# Tuning a minibinder against a Rhodococcus SDR family oxidoreductase

The starting design is a 70-residue minibinder that lays a helix and several β-strands against a mostly helical patch of its target, an SDR family oxidoreductase from Rhodococcus. Every structure and every shift in binding described here is computed rather than measured.

Target sequence: MNPVHDSTIFVVGGDHGLGLLIAHRLVKLGAQRIGLIGCDVKQGEIAARGLFESASGIWALSGAGNLSSNDDAGRVVAELAASLGDADILINCLPGDNAVTDVVLKSMRALGHGTVVHVGGTCESDSGGVRVRWVAVDEDLVVANEVLARLEHN

Starting design: MTEEELIKLVKELAKKRAEEYRKTGEKKKIINIKIDEETELEVIFNAFRDPDGDIVVMAEAPGLSLVYIE

Predicted starting complex, target first:
Amino acid sequence: MNPVHDSTIFVVGGDHGLGLLIAHRLVKLGAQRIGLIGCDVKQGEIAARGLFESASGIWALSGAGNLSSNDDAGRVVAELAASLGDADILINCLPGDNAVTDVVLKSMRALGHGTVVHVGGTCESDSGGVRVRWVAVDEDLVVANEVLARLEHN
Amino acid sequence: MTEEELIKLVKELAKKRAEEYRKTGEKKKIINIKIDEETELEVIFNAFRDPDGDIVVMAEAPGLSLVYIE
């Protein structure tokens, strides 16, 4: 699968910092459907608008909520999926655990495909057509190419 | 100053930072923006080249993050 152009991509923490840089890099490499997930409605809207303005034909949306709440994470994911489609790729850039990955993994396993990339560690697994990857990052401004390399090694 | 005016100003500053970075190599600059008589926003601009050679400027402040690429 071409992970960038033909996929629906959700980026947790994509409304700022590393996640936003990765989102812009994905757009530059041809992503057409990106959902940004965070905790601040306005910050997400500003970020999504920036992505939308950076390329023609991109669908960039944001959702915000209490991401440690399973109910709220489920709501945010469902709202983005209603507009962009179910996530084919999840990139999780927030430190620590949040409920978004669990919600999205459940959907991906039911569909029998998908890729999850966790930024900040190493652990690889495959189950039911779902790939989970980890990217270790230097705390400097991050090279989104490392994330894409993980996605492209199929 | 409205939110839209702030976003526009920060984008314009990021474009200027890209030009300054290209000419001088200065990577980081902090600009304080007066939003009203009692409020200033400290915006940190970081500039670097991405792997394709484009100039990237990230502007960050509380509640606001913007990326400019040229």

The binder's first helix pairs charges with the target: its E3, E4 and K11 form salt bridges with target K42, R49 and E53, respectively, while its I7 rests on target I46.

The strands supply most of the nonpolar contact. Binder F48 lies against target L21 and L141, M58 against G17 and L21, S65 against H16, L66 against I46, and V67 against L20 and H24. Binder E60 hydrogen-bonds to the backbone of target G17, and the backbone of binder L64 bonds to target Q43. Around the loop between strands 2 and 3, binder D50, D52 and D54 meet a basic patch formed by target R25 and K28, and binder P51 touches target N145.

Each variant is built on the best design so far, the incumbent, and compared with it.

## 1. E3W+K11N+L66F

Binder E3 and K11 make salt bridges from the helix to target K42 and E53, and L66 on strand 4 contacts target I46. With the incumbent as the baseline, these changes sharply lower predicted affinity.

The variant has no reliable modelled pose. Lost charge pairing or added aromatic bulk could be responsible, but the effects cannot be separated.

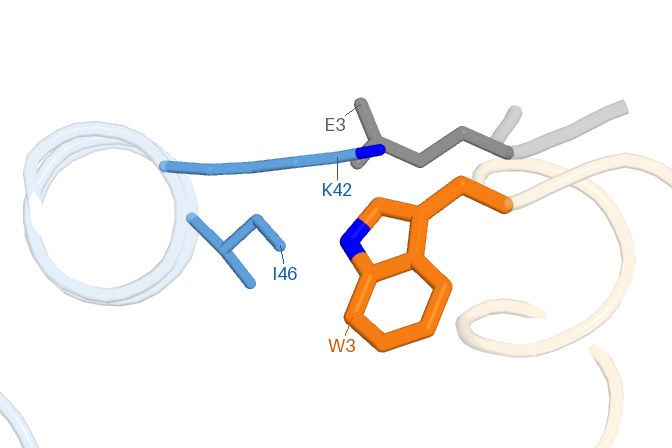
E3W beside target K42 and I46, with the old side chain in gray, the new one in orange and target residues in blue. These views use one predicted model apiece and draw its polar contacts as dashes; the text goes by what most predictions agree on, which may be fewer bonds.

## 2. S65M

Binder S65, on strand 4, sits against H16 in a target loop. Per the model, S65M probably lowers affinity by a wide margin.

The binder can no longer be placed with confidence. A long methionine may not fit the space that serine occupies.

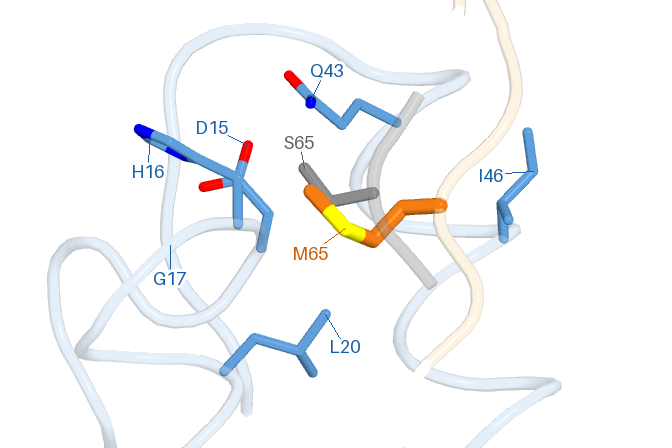
S65M among target D15, H16, G17, L20, Q43 and I46.

## 3. E60Q

Binder E60, on strand 3, hydrogen-bonds to the backbone of target G17. Predicted binding by the E60Q variant trails that of the incumbent.

Its pose is uncertain. Glutamine keeps the length but drops the charge, which suggests that a carboxylate is the better partner for this stretch of backbone.

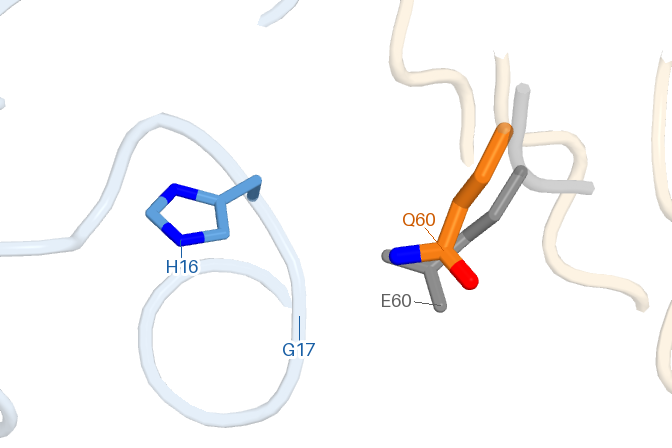
E60Q next to target H16 and G17.

## 4. E3D

Binder E3, near the start of the helix, pairs with target K42. The predicted affinity class for E3D is improved, and this variant becomes the incumbent.

D3 keeps the salt bridge, while the backbone hydrogen bond from binder L64 to target Q43 disappears. A shorter acid may give up less flexibility on pairing, though the contacts alone do not explain the gain.

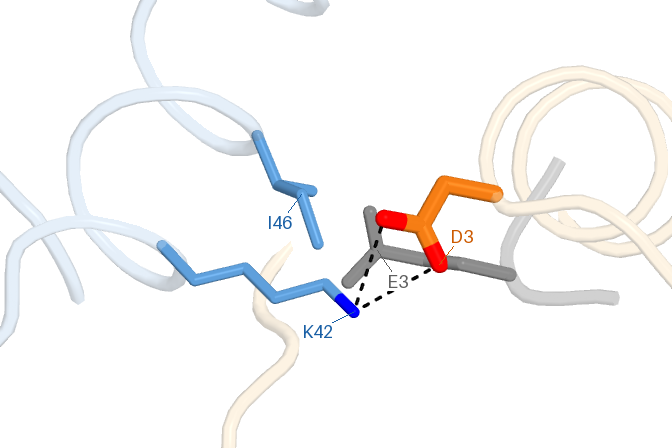
E3D with target K42 and I46.

## 5. D52T+D54L+L64F

Binder loop residue D52 pairs with target R25 and K28, D54 on strand 3 pairs with K28, and L64 on strand 4 grazes target Q43 and I46. The combination appears highly detrimental to predicted binding.

No dependable pose emerges. Stripping acids from opposite a basic patch is a plausible cause, although L64F may contribute.

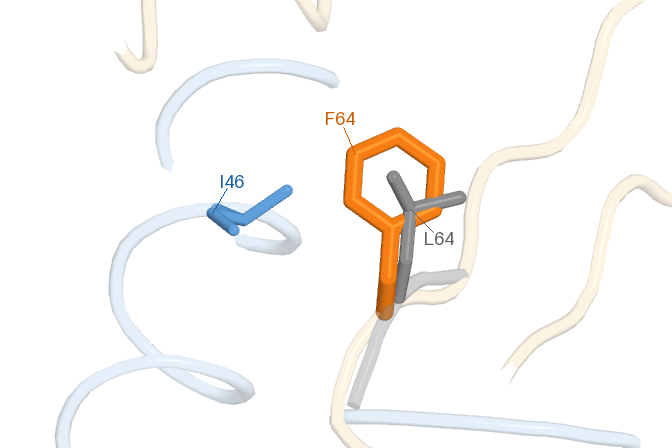
L64F near target I46.

## 6. D50Y

Binder D50, on strand 2, forms salt bridges with target R25 and K28. Applied to the incumbent, D50Y is predicted to yield a looser binder.

Y50 leans on target R25 and hydrogen-bonds to the backbone of target L21. Binder L64 takes over from L66 against target I46, and binder D3 and I69 gain packing against target K42 and H24, respectively. These additions apparently fail to repay the lost charge pairing.

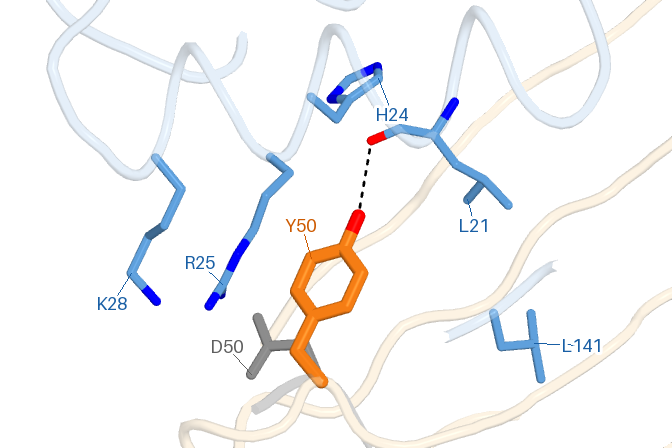
D50Y among target L21, H24, R25, K28 and L141.

## 7. S65I

Binder S65, which contacts target H16, becomes a branched, nonpolar isoleucine. Relative to the incumbent, S65I greatly lowers predicted affinity.

The model finds no convincing placement. Isoleucine carries its bulk close to the backbone and may crowd the target loop.

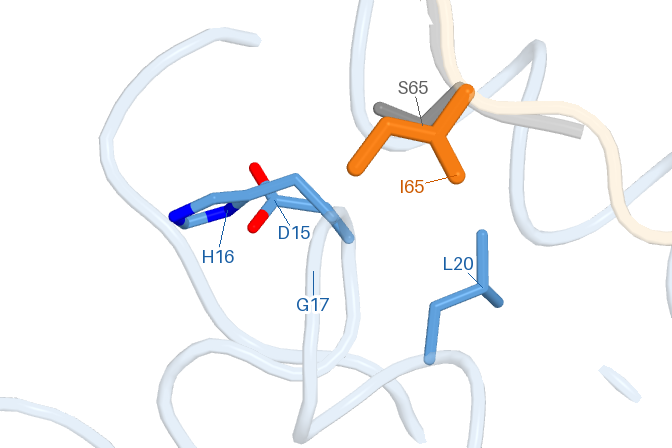
S65I laid onto the earlier design's pose, with target D15, H16, G17 and L20.

## 8. F48Y

Binder F48, on strand 2, lies against target L21 and L141. According to the model, F48Y probably lowers affinity.

Y48 still reaches both leucines, but binder M58 loses a contact it makes with target L20 in the incumbent. The added hydroxyl may suit this nonpolar surface poorly and disturb the neighbouring packing.

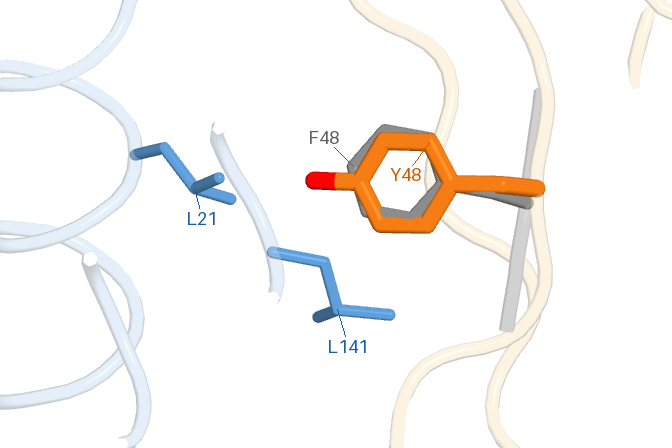
F48Y against target L21 and L141.

## 9. K16E+I69E+E70Q

Binder I69, on strand 4, rests on target K28, while the binder's helical K16 and terminal E70 have no lasting target contact. Predicted binding by this variant resembles that of the incumbent, which stays in place.

E69 only brushes target H24, and binder E16 and Q70 remain unengaged. The isoleucine contact seems dispensable, unless opposing effects cancel.

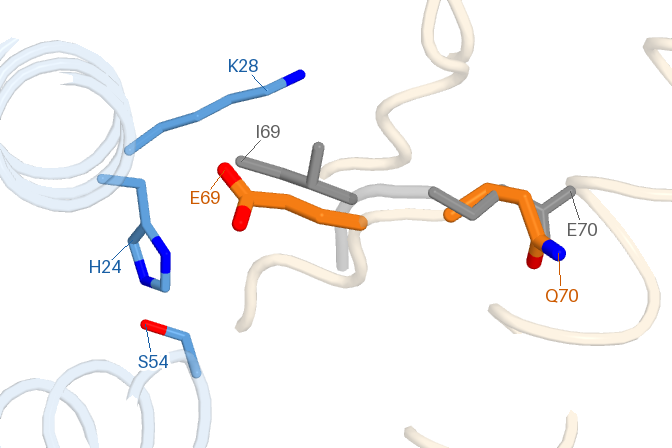
I69E and E70Q with target H24, K28 and S54.

## 10. S65V

Valine replaces binder S65 opposite target H16. For S65V, predicted affinity is severely compromised.

Again the pose is unresolved. Methionine, isoleucine and valine are all larger than serine and all lack its hydroxyl, so the position probably needs small size, polarity or both.

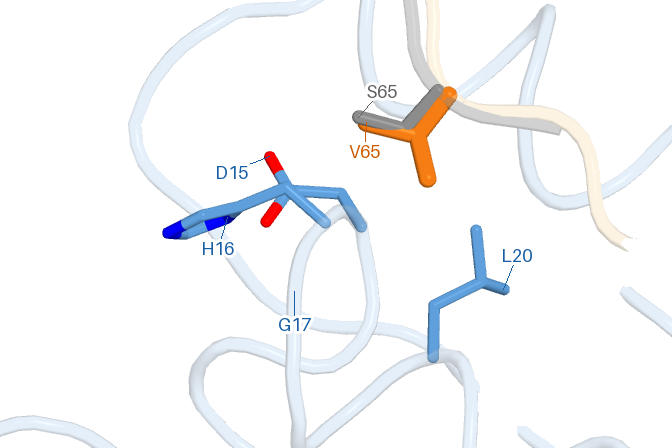
S65V laid onto the earlier design's pose, beside target D15, H16, G17 and L20.

## 11. G63S

Binder G63, in the loop before strand 4, lightly touches target Q43 and I46. In the model, G63S appears detrimental to binding.

S63 makes only glancing contact with target D40, Q43 and I46, which does little to explain the loss. The loop may rely on a backbone shape that glycine adopts most easily.

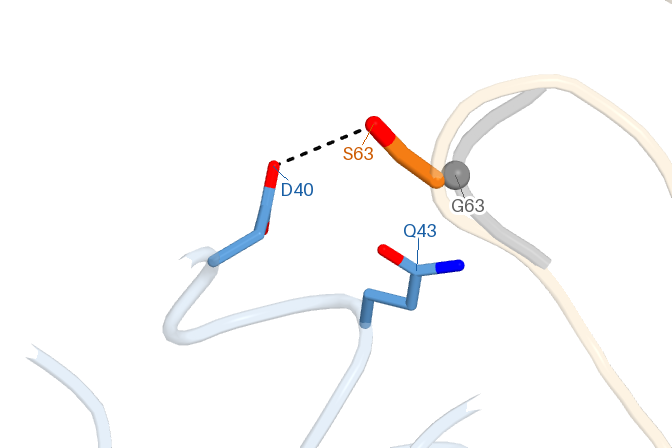
G63S near target D40 and Q43.

## 12. I7K+R49I+V67T

Binder I7 rests on target I46, and V67 on strand 4 covers target L20, L21 and H24. The binder's own R49, on strand 2, has no persistent target partner. Together, these changes are predicted to yield a much looser binder.

No trustworthy pose remains. I7K and V67T both put polar groups against nonpolar surface, a likely cost, but no change is tested alone.

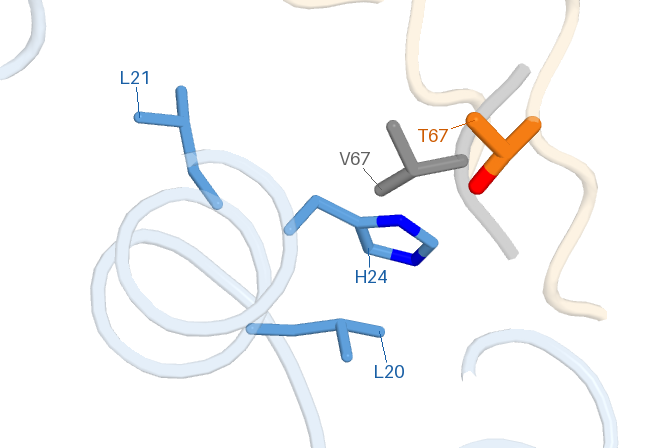
V67T with target L20, L21 and H24.

## 13. K11Q+F48Y+L64F

Binder K11 pairs with target E53, F48 contacts target L21 and L141, and L64 skims target Q43 and I46. Against the incumbent baseline, this set lowers predicted affinity steeply.

F64 settles on target I46, but Q11 only grazes target G50 and E53, and Y48 scarcely reaches target L21. Binder D54 gains a salt bridge to target R25, while binder D50 loses its bridge to K28. Binder M58 leaves target L20, and binder E60 loses its bond to target G17. F48Y, unfavorable alone, probably accounts for part of this broad disturbance.

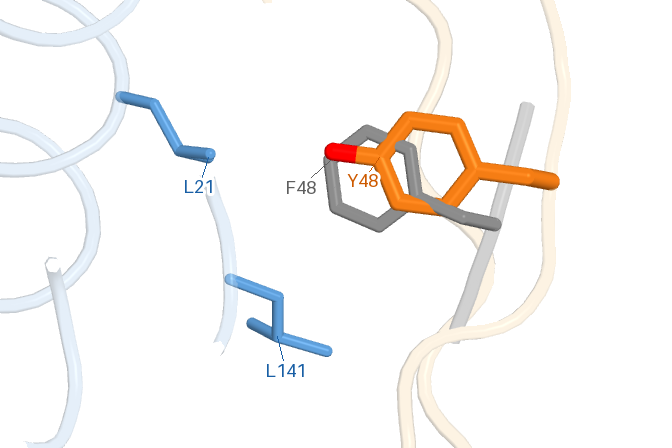
F48Y beside target L21 and L141.

## 14. G63M

Binder G63, in faint contact with target Q43 and I46, receives a long side chain. Per the model, G63M probably lowers affinity substantially.

M63 packs against target D40, but binder V67 loses contact with target L21. Methionine fares worse than serine here, suggesting that bulk in this loop shifts strand 4 away from its preferred fit.

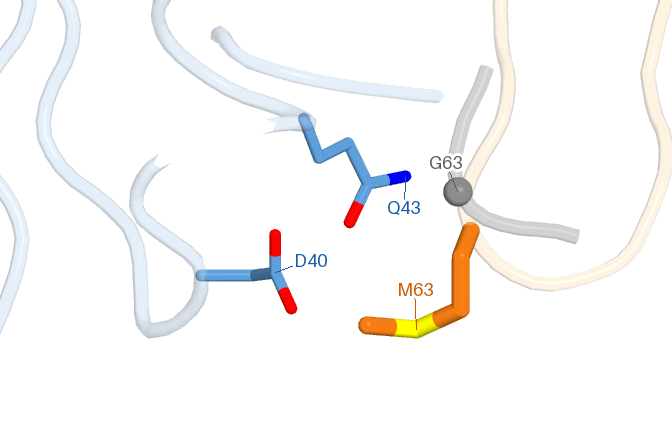
G63M with target D40 and Q43.

## 15. E4D+T39N+I69E

Binder E4, on the helix, pairs with target R49, I69 lies on target K28, and T39 on strand 2 makes no consistent contact. Predicted binding by this variant surpasses that of the incumbent, so all three changes are carried forward.

D4 retains the salt bridge, N39 stays unengaged, and E69 rests on target H24. E4D echoes the shortening at position 3, and E69 adds negative charge near the basic patch. Either could help, but no change is isolated, and I69E is also part of the neutral variant 9.

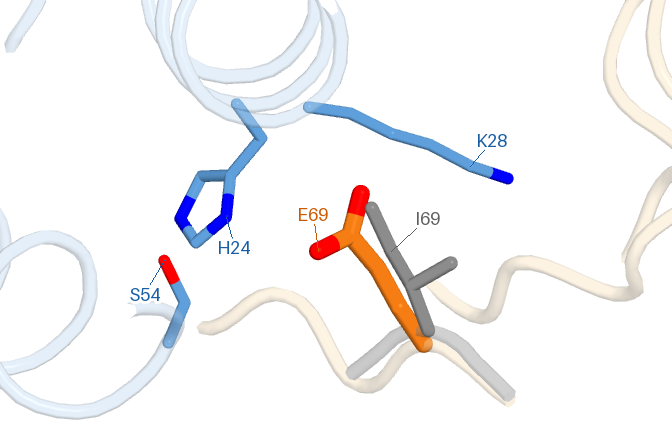
I69E near target H24, K28 and S54.

## 16. M58V

Binder M58 extends from strand 3 to target G17, L20 and L21. The predicted affinity class for M58V is heavily compromised.

V58 holds no stable contact with the target. Binder P51 picks up target L141 and binder L64 picks up target I46, evidently without compensating. Valine is probably too short to reach the surface that methionine covers.

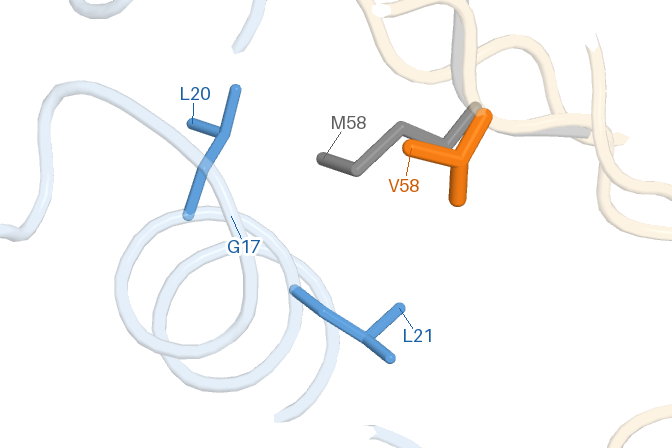
M58V opposite target G17, L20 and L21.

## 17. E70Q

E70, the binder's last residue, has no regular partner on the target. E70Q appears inconsequential for predicted binding and is not carried forward.

Q70 is equally unengaged, so the charge of this side chain probably matters little.

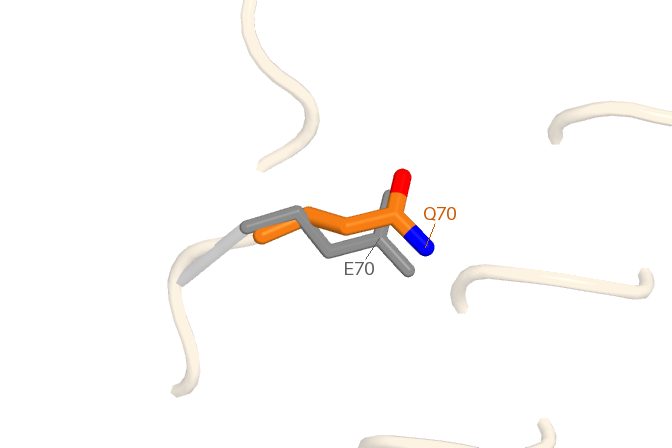
E70Q, with no target residue close enough to be drawn.

## 18. K11L

Binder K11 forms a salt bridge from the helix to target E53. Applied to the incumbent, K11L is predicted to yield a tighter binder, and the change is kept.

L11 packs against target E53, and binder I7 gains contact with target R49. Binder D52 loses its bridge to target K28, and a backbone hydrogen bond that the incumbent's G63 makes to target Q43 also goes. An exposed salt bridge often earns little because water competes for both charges, so closer nonpolar packing along the helix may be worth more.

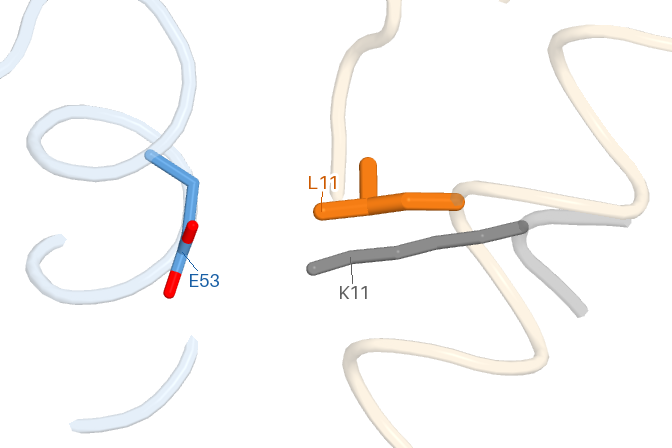
K11L beside target E53.

## 19. F48N+D52T+L64P

Binder F48 covers target L21 and L141, D52 pairs with target R25, and L64 just reaches target Q43 and I46. With the incumbent as the baseline, these changes drastically lower predicted affinity.

The model gives no firm pose. Losing the aromatic ring, removing an acid and putting proline into a strand could each do harm, and their shares are unknown.

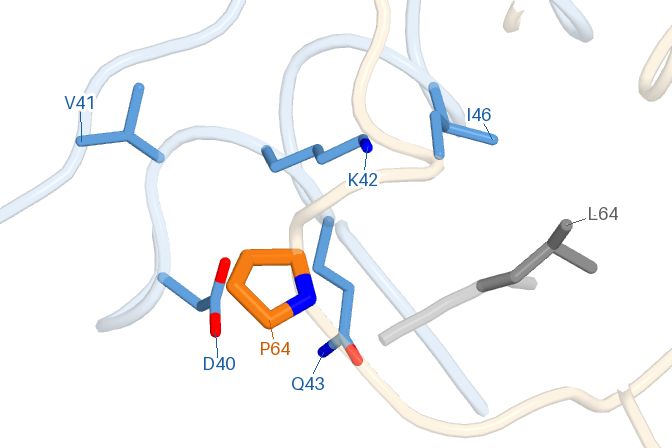
L64P laid onto the earlier design's pose, with target D40, V41, K42, Q43 and I46.

## The final design and what the target favors

The best design is variant 18, which carries E3D+E4D+K11L+T39N+I69E. Its predicted binding is far better than that of the starting design, and its interface is modelled with confidence.

Final design: MTDDELIKLVLELAKKRAEEYRKTGEKKKIINIKIDEENELEVIFNAFRDPDGDIVVMAEAPGLSLVYEE

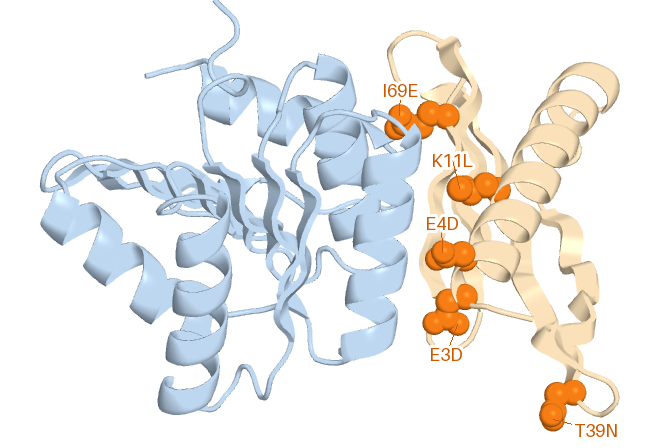
The whole final complex, with the target in pale blue, the binder in pale orange and side chains that differ from the start as orange spheres.

The predictions favor a nonpolar centre over target L20, L21 and L141, supplied by binder F48, M58 and V67. Phenylalanine is preferred to tyrosine at 48, and position 58 seems to need methionine's reach. Binder I7 and L66 cover target I46. The case for keeping these two and V67 is less direct, since they are only changed in combinations.

Around that centre, the predictions favor acids facing the target's basic residues. Binder D50, D52 and D54 serve target R25 and K28, with the clearest evidence for D50. Binder D3 and D4 pair with target K42 and R49, though only position 3 shows on its own an advantage for aspartate over glutamate. Binder E60 does better than its neutral amide against the backbone of target G17. Not every charge pair needs preserving: at binder position 11, leucine is favored over lysine opposite target E53. Binder K8 remains close to the like charge of target R49, a possible repulsion that is untested.

The binder's last side chain tolerates losing its charge, whereas the region around the start of strand 4 looks unforgiving. The predictions favor keeping glycine at 63 and serine at 65, and avoiding larger side chains at either, added polarity in the nonpolar centre, and the removal of acids opposite the basic patch.